The target is a response regulator from Chloroflexota, possibly just one domain of it.

Target sequence: MAKILLVEDDALIRDLIAYRLQNHHFDVVAASDGKEGVLLAKSENPDLILMDMRMPIMDGWEATEQIKTWPPTATIPIIALTAQSAAIVGQREMSVSYDGYAQKPVEFKRLLTQIESLIQQRIVA

Starting nanobody, numbered sequentially along the chain: QVQLVESGGGLVQAGGSLRLSCVVSGSDIAKSHSGWYRQAPGKQRELVAAIYIKTPPDYVDSVKGRFTISKDNAKKTVYLQMNSLKPEDTADYFCNLGATTRARRRVWGQGTQVTVSS

This is the structural model for those sequences.
Amino acid sequence: MAKILLVEDDALIRDLIAYRLQNHHFDVVAASDGKEGVLLAKSENPDLILMDMRMPIMDGWEATEQIKTWPPTATIPIIALTAQSAAIVGQREMSVSYDGYAQKPVEFKRLLTQIESLIQQRIVA
Amino acid sequence: QVQLVESGGGLVQAGGSLRLSCVVSGSDIAKSHSGWYRQAPGKQRELVAAIYIKTPPDYVDSVKGRFTISKDNAKKTVYLQMNSLKPEDTADYFCNLGATTRARRRVWGQGTQVTVSS
Repeated sequence: MAKILLVEDDALIRDLIAYRLQNHHFDVVAASDGKEGVLLAKSENPDLILMDMRMPIMDGWEATEQIKTWPPTATIPIIALTAQSAAIVGQREMSVSYDGYAQKPVEFKRLLTQIESLIQQRIVA
Repeated sequence: QVQLVESGGGLVQAGGSLRLSCVVSGSDIAKSHSGWYRQAPGKQRELVAAIYIKTPPDYVDSVKGRFTISKDNAKKTVYLQMNSLKPEDTADYFCNLGATTRARRRVWGQGTQVTVSS
């Protein structure tokens, strides 16, 4: 059973996405901000991370950079979740990049396809 | 400080209807997501429905088509209209707000008990 780390500061969106992922047989670990997300990425070693970009304490850009530059977690695929376009998300200067992108409101079937593809690519790589 | 007061629960026959209300003080529900949760005896509290600021509401599969979440920003009230009730809908019902950047802890009200008899 693949483990997904969901990093989302809105409790209702977090609970809904977790509910839908669990119905598709994923094990879900949830974080409410980027700092908790980084800690759980290291401790839980998830197969994929869903990362909201705008969060308190530590935003998704900072969290992604920390995860992707730490060798034990650097290969975990990260899908950016945001209300903003991919161009706006990419304006933040970073040394790393996302593996996928989903604009809110999230179309779950499309998100699920991305999740499955990225997990499969990691397994065969 | 955020306070949530749920009401509208009671005893109803299967197939019946109830409308739950949640009066919110200390926060502006026009600027947050809102939702209803339920907790059956011996089970974990789980999401039932969510209403967002700008997008259509969302529902868990077991209640879709039977329940409707709505809100009245002027009355600071979130509603759950429950139709075609089933015994498995029996639970304590709680409302909650989406934690935006300023709220660090979730606050729960006392809930309102819904009992659906067969």

All structures and outcomes here were computed, so they describe the quality of a predicted interface and were never checked by experiment.

## Round 1: A50M

Swapping the binder's A50M in CDR2 was predicted to improve binding. The starting nanobody had no reliable placement on the target, whereas the variant settled with M50 against the target's helical residues L12 and I13. Methionine is long, flexible and nonpolar, so it probably reached a hydrophobic patch that alanine's methyl group could not. This design became the baseline.

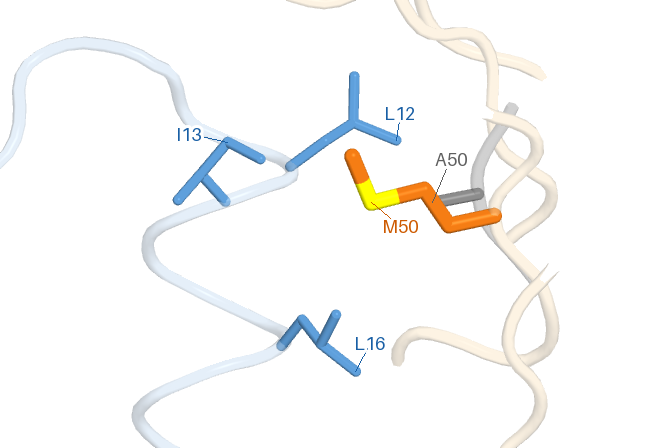
A50M beside target L12, I13 and L16, with the old side chain in gray, the new one in orange and target residues in blue. Dashes in these pictures mark polar contacts in a single prediction; a bond that most other predictions lack is treated as absent in the text.

## Round 2: Y59F

Y59F in CDR2 left predicted binding essentially unchanged. Y59 had only grazed the target's R20, while F59 hydrogen-bonded to it through the backbone. Elsewhere, the binder's A99 lost its backbone hydrogen bond and packing with target D10. The gain and loss may have cancelled, and the tyrosine hydroxyl seemed to matter little. The baseline kept Y59.

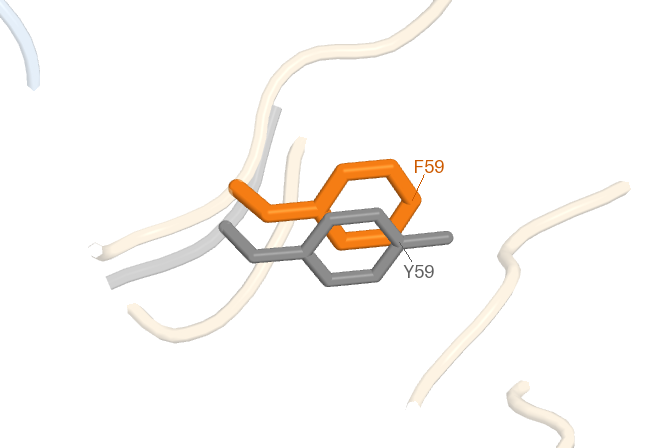
The Y59F swap, with no target residue near enough to be drawn.

## Round 3: G35S

With G35S in CDR1, the modelled interaction got much weaker. G35 had lain at the edge of contact with target L12, and the serine variant could not be placed with confidence. Glycine may leave room for that leucine, in which case even a small polar side chain would crowd it. The swap was dropped.

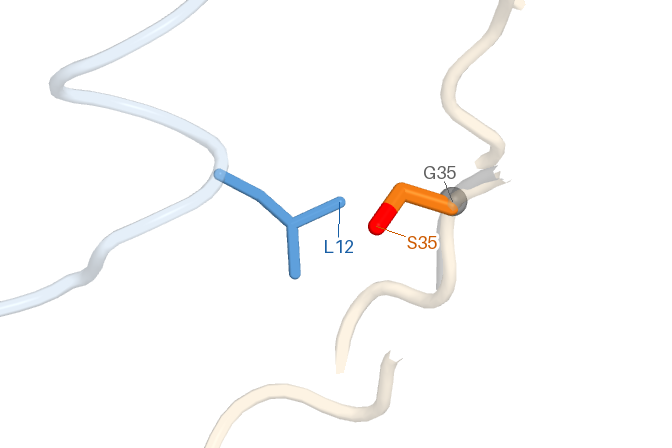
G35S overlaid on the earlier design's pose, with target L12.

## Round 4: Y52R/D58K

The CDR2 pair Y52R/D58K underperformed badly in silico. In the baseline, Y52 had brushed target I13 and L16, while D58 had rested on L16 and formed a salt bridge with R20. The variant had no dependable pose. Arginine would bring charge to a nonpolar patch, and lysine would turn attraction to R20 into repulsion. Either could have been responsible, and neither was kept.

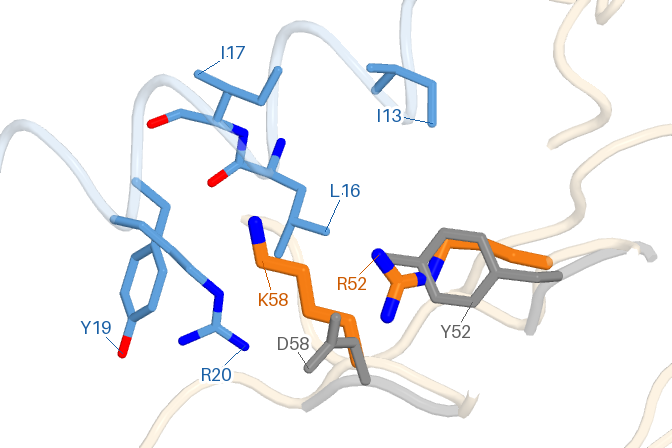
Y52R/D58K overlaid on the earlier design's pose, with target I13, L16, I17, Y19 and R20.

## Round 5: Y59W

Y59W made a poorer predicted binder. Tyrosine's marginal contact with target R20 gave way to a complex with no settled arrangement. So faint a contact does not explain the loss. Since phenylalanine had been tolerated, the larger indole may have fitted poorly within the nanobody itself. The baseline stood.

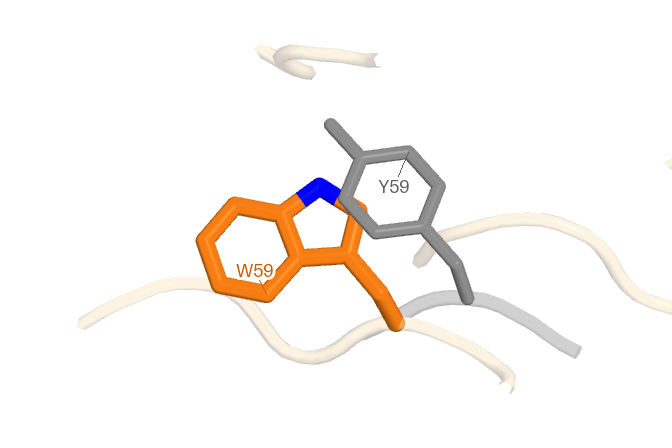
Position 59 in the Y59W swap, where no target residue is close enough to show.

## Round 6: A99I/R104I

Together, the CDR3 swaps A99I/R104I were predicted to impair binding severely. A99 had packed against target D10 and hydrogen-bonded to it through the backbone, while R104 had leaned on the target's P56. With both replaced, no convincing pose emerged. A branched isoleucine might crowd D10 or reshape the loop, but this round could not separate the two swaps. Both were discarded.

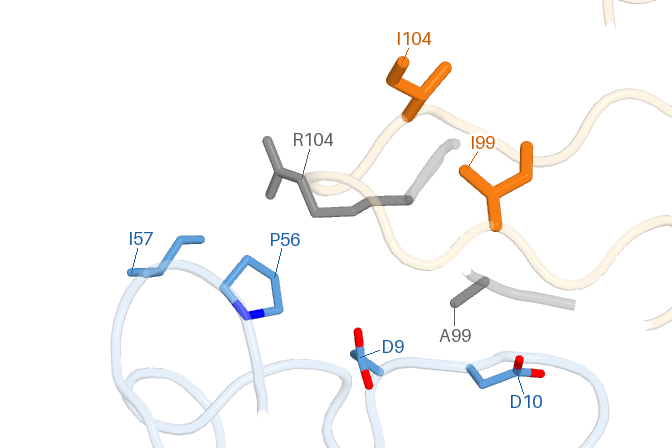
A99I/R104I with target D9, D10, P56 and I57.

## Round 7: R104I

R104I alone also gave a far poorer predicted binder. Where arginine had lain against target P56, isoleucine left the complex without a trustworthy pose. Arginine's reach, or its effect on the shape of CDR3, may have mattered more than added hydrophobicity. This swap was enough to account for the previous round, leaving the effect of A99I unknown. R104 stayed.

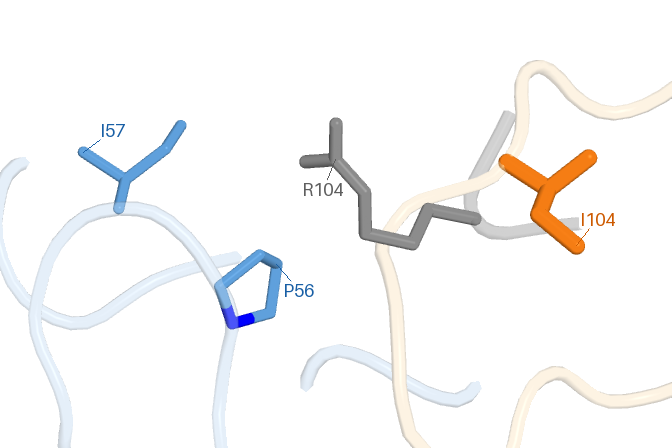
R104I next to target P56 and I57.

## Round 8: D58R

The modelled interaction weakened sharply with D58R. Aspartate had packed on target L16 and paired with R20, but the arginine variant found no reliable placement. Repulsion between the two arginines is the likely reason, and it suggests that D58K could have contributed to the result in round 4. The baseline was unchanged.

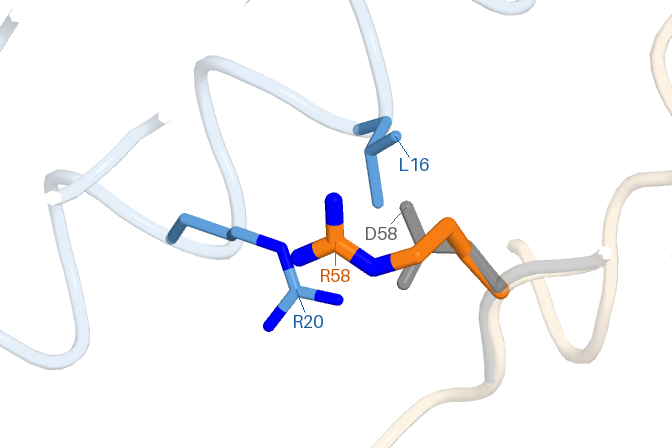
D58R overlaid on the earlier design's pose, with target L16 and R20.

## Round 9: P56V

The binder's P56V, in CDR2, outperformed the baseline in silico. Neither proline nor valine touched the target consistently, and the binder's D61 lost a backbone hydrogen bond to target Y19, so the contacts do not explain the gain. Removing proline's ring may have let the loop relax. The swap joined M50 in the new baseline.

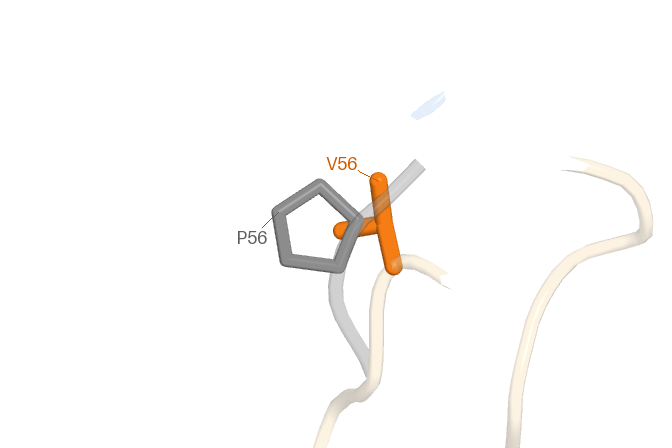
P56V with the old binder overlaid on the new pose and no target residue within drawing range.

## Round 10: D58T

D58T made no real difference to predicted binding. Threonine still packed on target L16 and replaced the salt bridge to R20 with a hydrogen bond. A neutral hydrogen-bonding partner therefore seemed adequate here, in contrast to a positive one. The baseline retained D58.

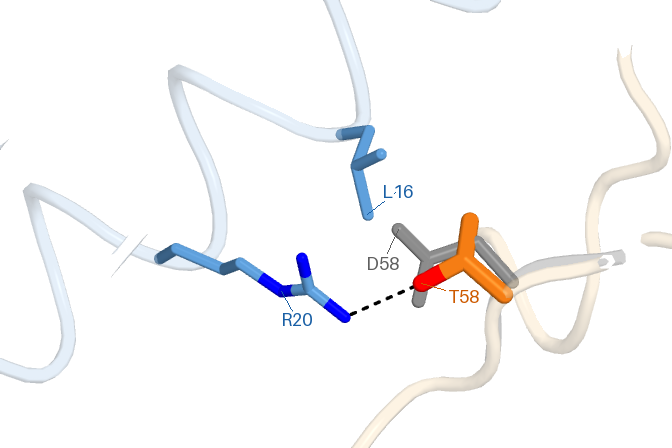
D58T with target L16 and R20.

## Round 11: H33N

H33N in CDR1 was predicted to improve binding. Histidine had packed against target D10 and I13. Asparagine gave up I13 but stayed against D10 and added a hydrogen bond to it. Its compact amide probably suited that carboxylate better than the bulkier ring did. N33 was carried forward.

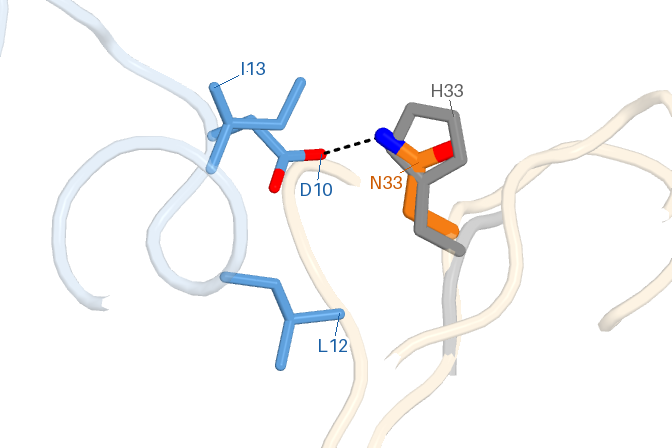
H33N with target D10, L12 and I13.

## Round 12: Y52L/V56M

Y52L/V56M in CDR2 underperformed by a wide margin in silico. In this baseline, Y52 had spanned target I13 and P105, and V56 had also come to rest on P105. L52 kept only I13, and M56 made no lasting contact. The binder's M50 also lost I13, and its D58 lost L16.

New contacts from binder N33 to target L12, T55 to P105 and D61 to Y19 evidently did not compensate. The aromatic ring and compact valine may fit between helix and loop better than their replacements, although neither swap was tested alone. Both were dropped.

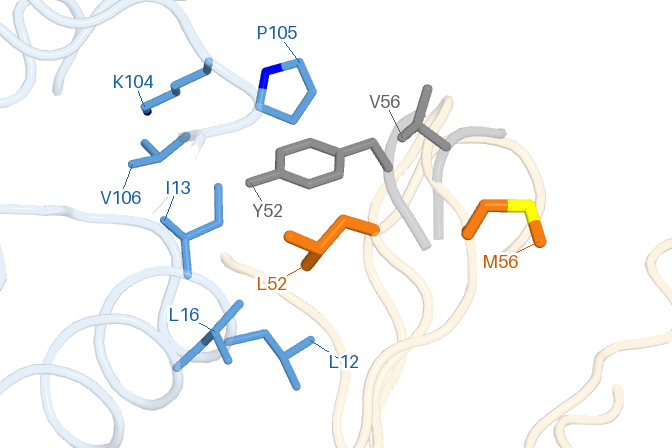
Y52L/V56M with target L12, I13, L16, K104, P105 and V106.

## Round 13: M50W/R106D

Combining M50W in CDR2 with R106D in CDR3 produced a much poorer predicted binder. M50 had covered target L12, I13 and L16, whereas W50 lay on L16 and Y19 in a shifted pose. R106 had packed on target A11 and formed a salt bridge with D15, despite the like charge of R14 nearby. D106 only skimmed D9, D10 and A11.

The binder's N33 lost its hold on D10 and V56 left P105, although N33 gained L12 and Y37 hydrogen-bonded to the A11 backbone. Tryptophan may have been too bulky, and aspartate may have been repelled by the acidic residues, but their shares are unknown. Neither swap was kept.

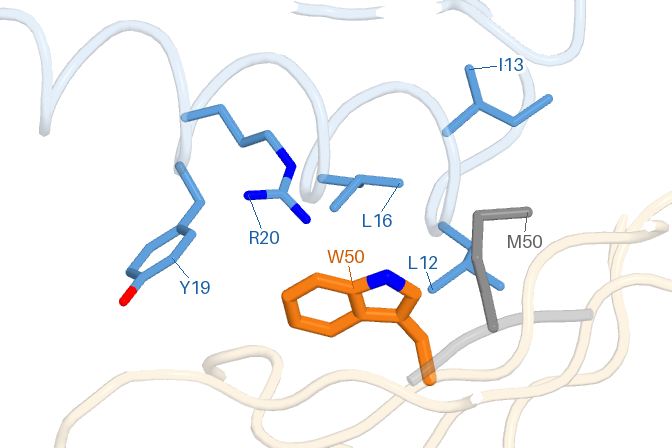
M50W with target L12, I13, L16, Y19 and R20.

## Round 14: Y59R

Y59R was predicted to impair binding. In this baseline, Y59 had made a backbone hydrogen bond to target R20, which R59 hardly reached. Considering phenylalanine and tryptophan too, a single aromatic ring may best hold this stretch of backbone in position. Y59 remained.

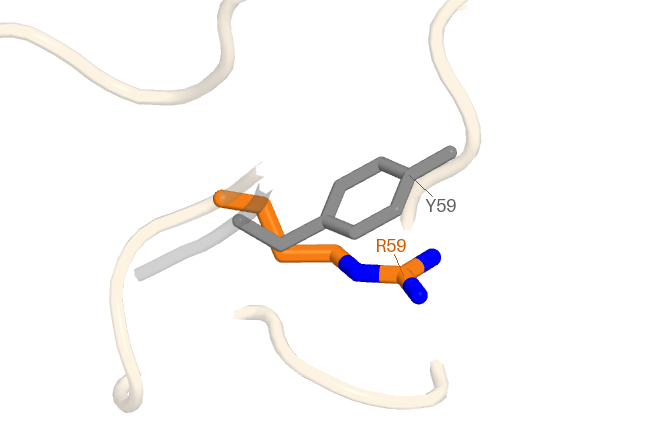
The Y59R swap, without any target residue close enough to draw.

## Round 15: D58E/N96A

The modelled interaction got stronger with D58E/N96A. In CDR2, E58 preserved the packing on target L16 and the salt bridge to R20. In CDR3, A96 only grazed target L12, as asparagine had. The binder's D61 regained its backbone hydrogen bond to Y19. Glutamate's extra length may have eased the pairing with R20, or alanine may have been a better neighbour for leucine, but neither can be credited separately. Both were kept.

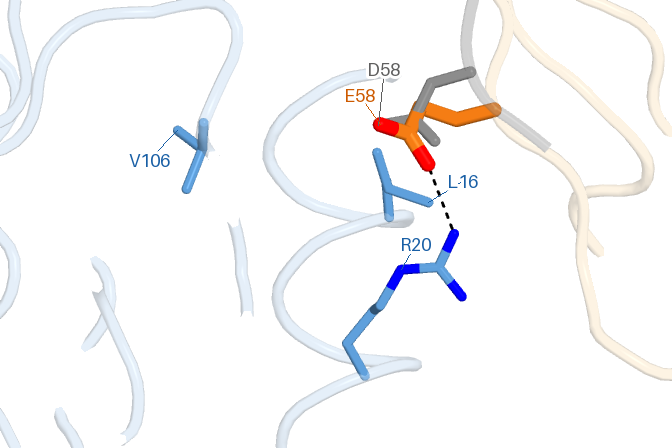
D58E with target L16, R20 and V106.

## The final design

The best design overall carried H33N/A50M/P56V/D58E/N96A. It was a far better predicted binder than the start, with a confidently modelled interface.

Final sequence: QVQLVESGGGLVQAGGSLRLSCVVSGSDIAKSNSGWYRQAPGKQRELVAMIYIKTVPEYVDSVKGRFTISKDNAKKTVYLQMNSLKPEDTADYFCALGATTRARRRVWGQGTQVTVSS

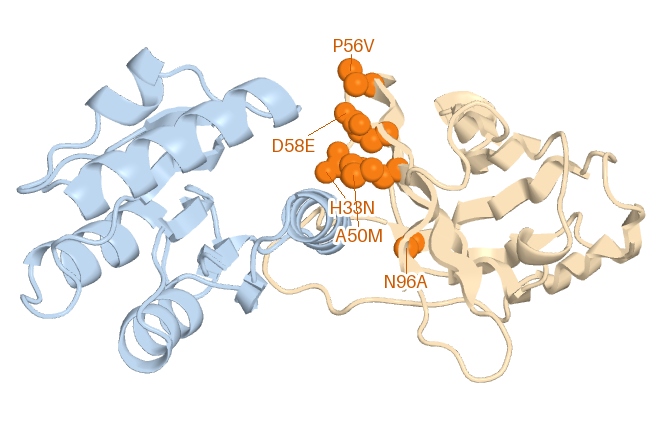
The final complex, with the target in pale blue, the binder in pale orange and side chains that differ from the start as orange spheres.

## What this target wants

The predictions favor nonpolar coverage of the target's L12, I13 and L16, centred on a flexible methionine at binder position 50. Aromatic Y52 extended that coverage from I13 to target P105, where V56 also packed. The framework took part too, with binder Y37 on L12 and hydrogen-bonded to D15, L47 on D15 and L16, and V60 on Y19.

Around this patch, the models favor polar partners. Target D10 took hydrogen bonds from the small amide N33 and the backbone of A99. Target R20 suited an acid at binder position 58, with threonine about as good as aspartate. The backbones of binder Y59 and D61 bonded to R20 and Y19 respectively, and R106 rested on A11.

The predictions argue against positive charge at binder position 58, serine in place of G35, isoleucine in place of R104, and tryptophan or arginine at 59. Y52L/V56M and M50W/R106D were also strongly disfavored, though only as pairs.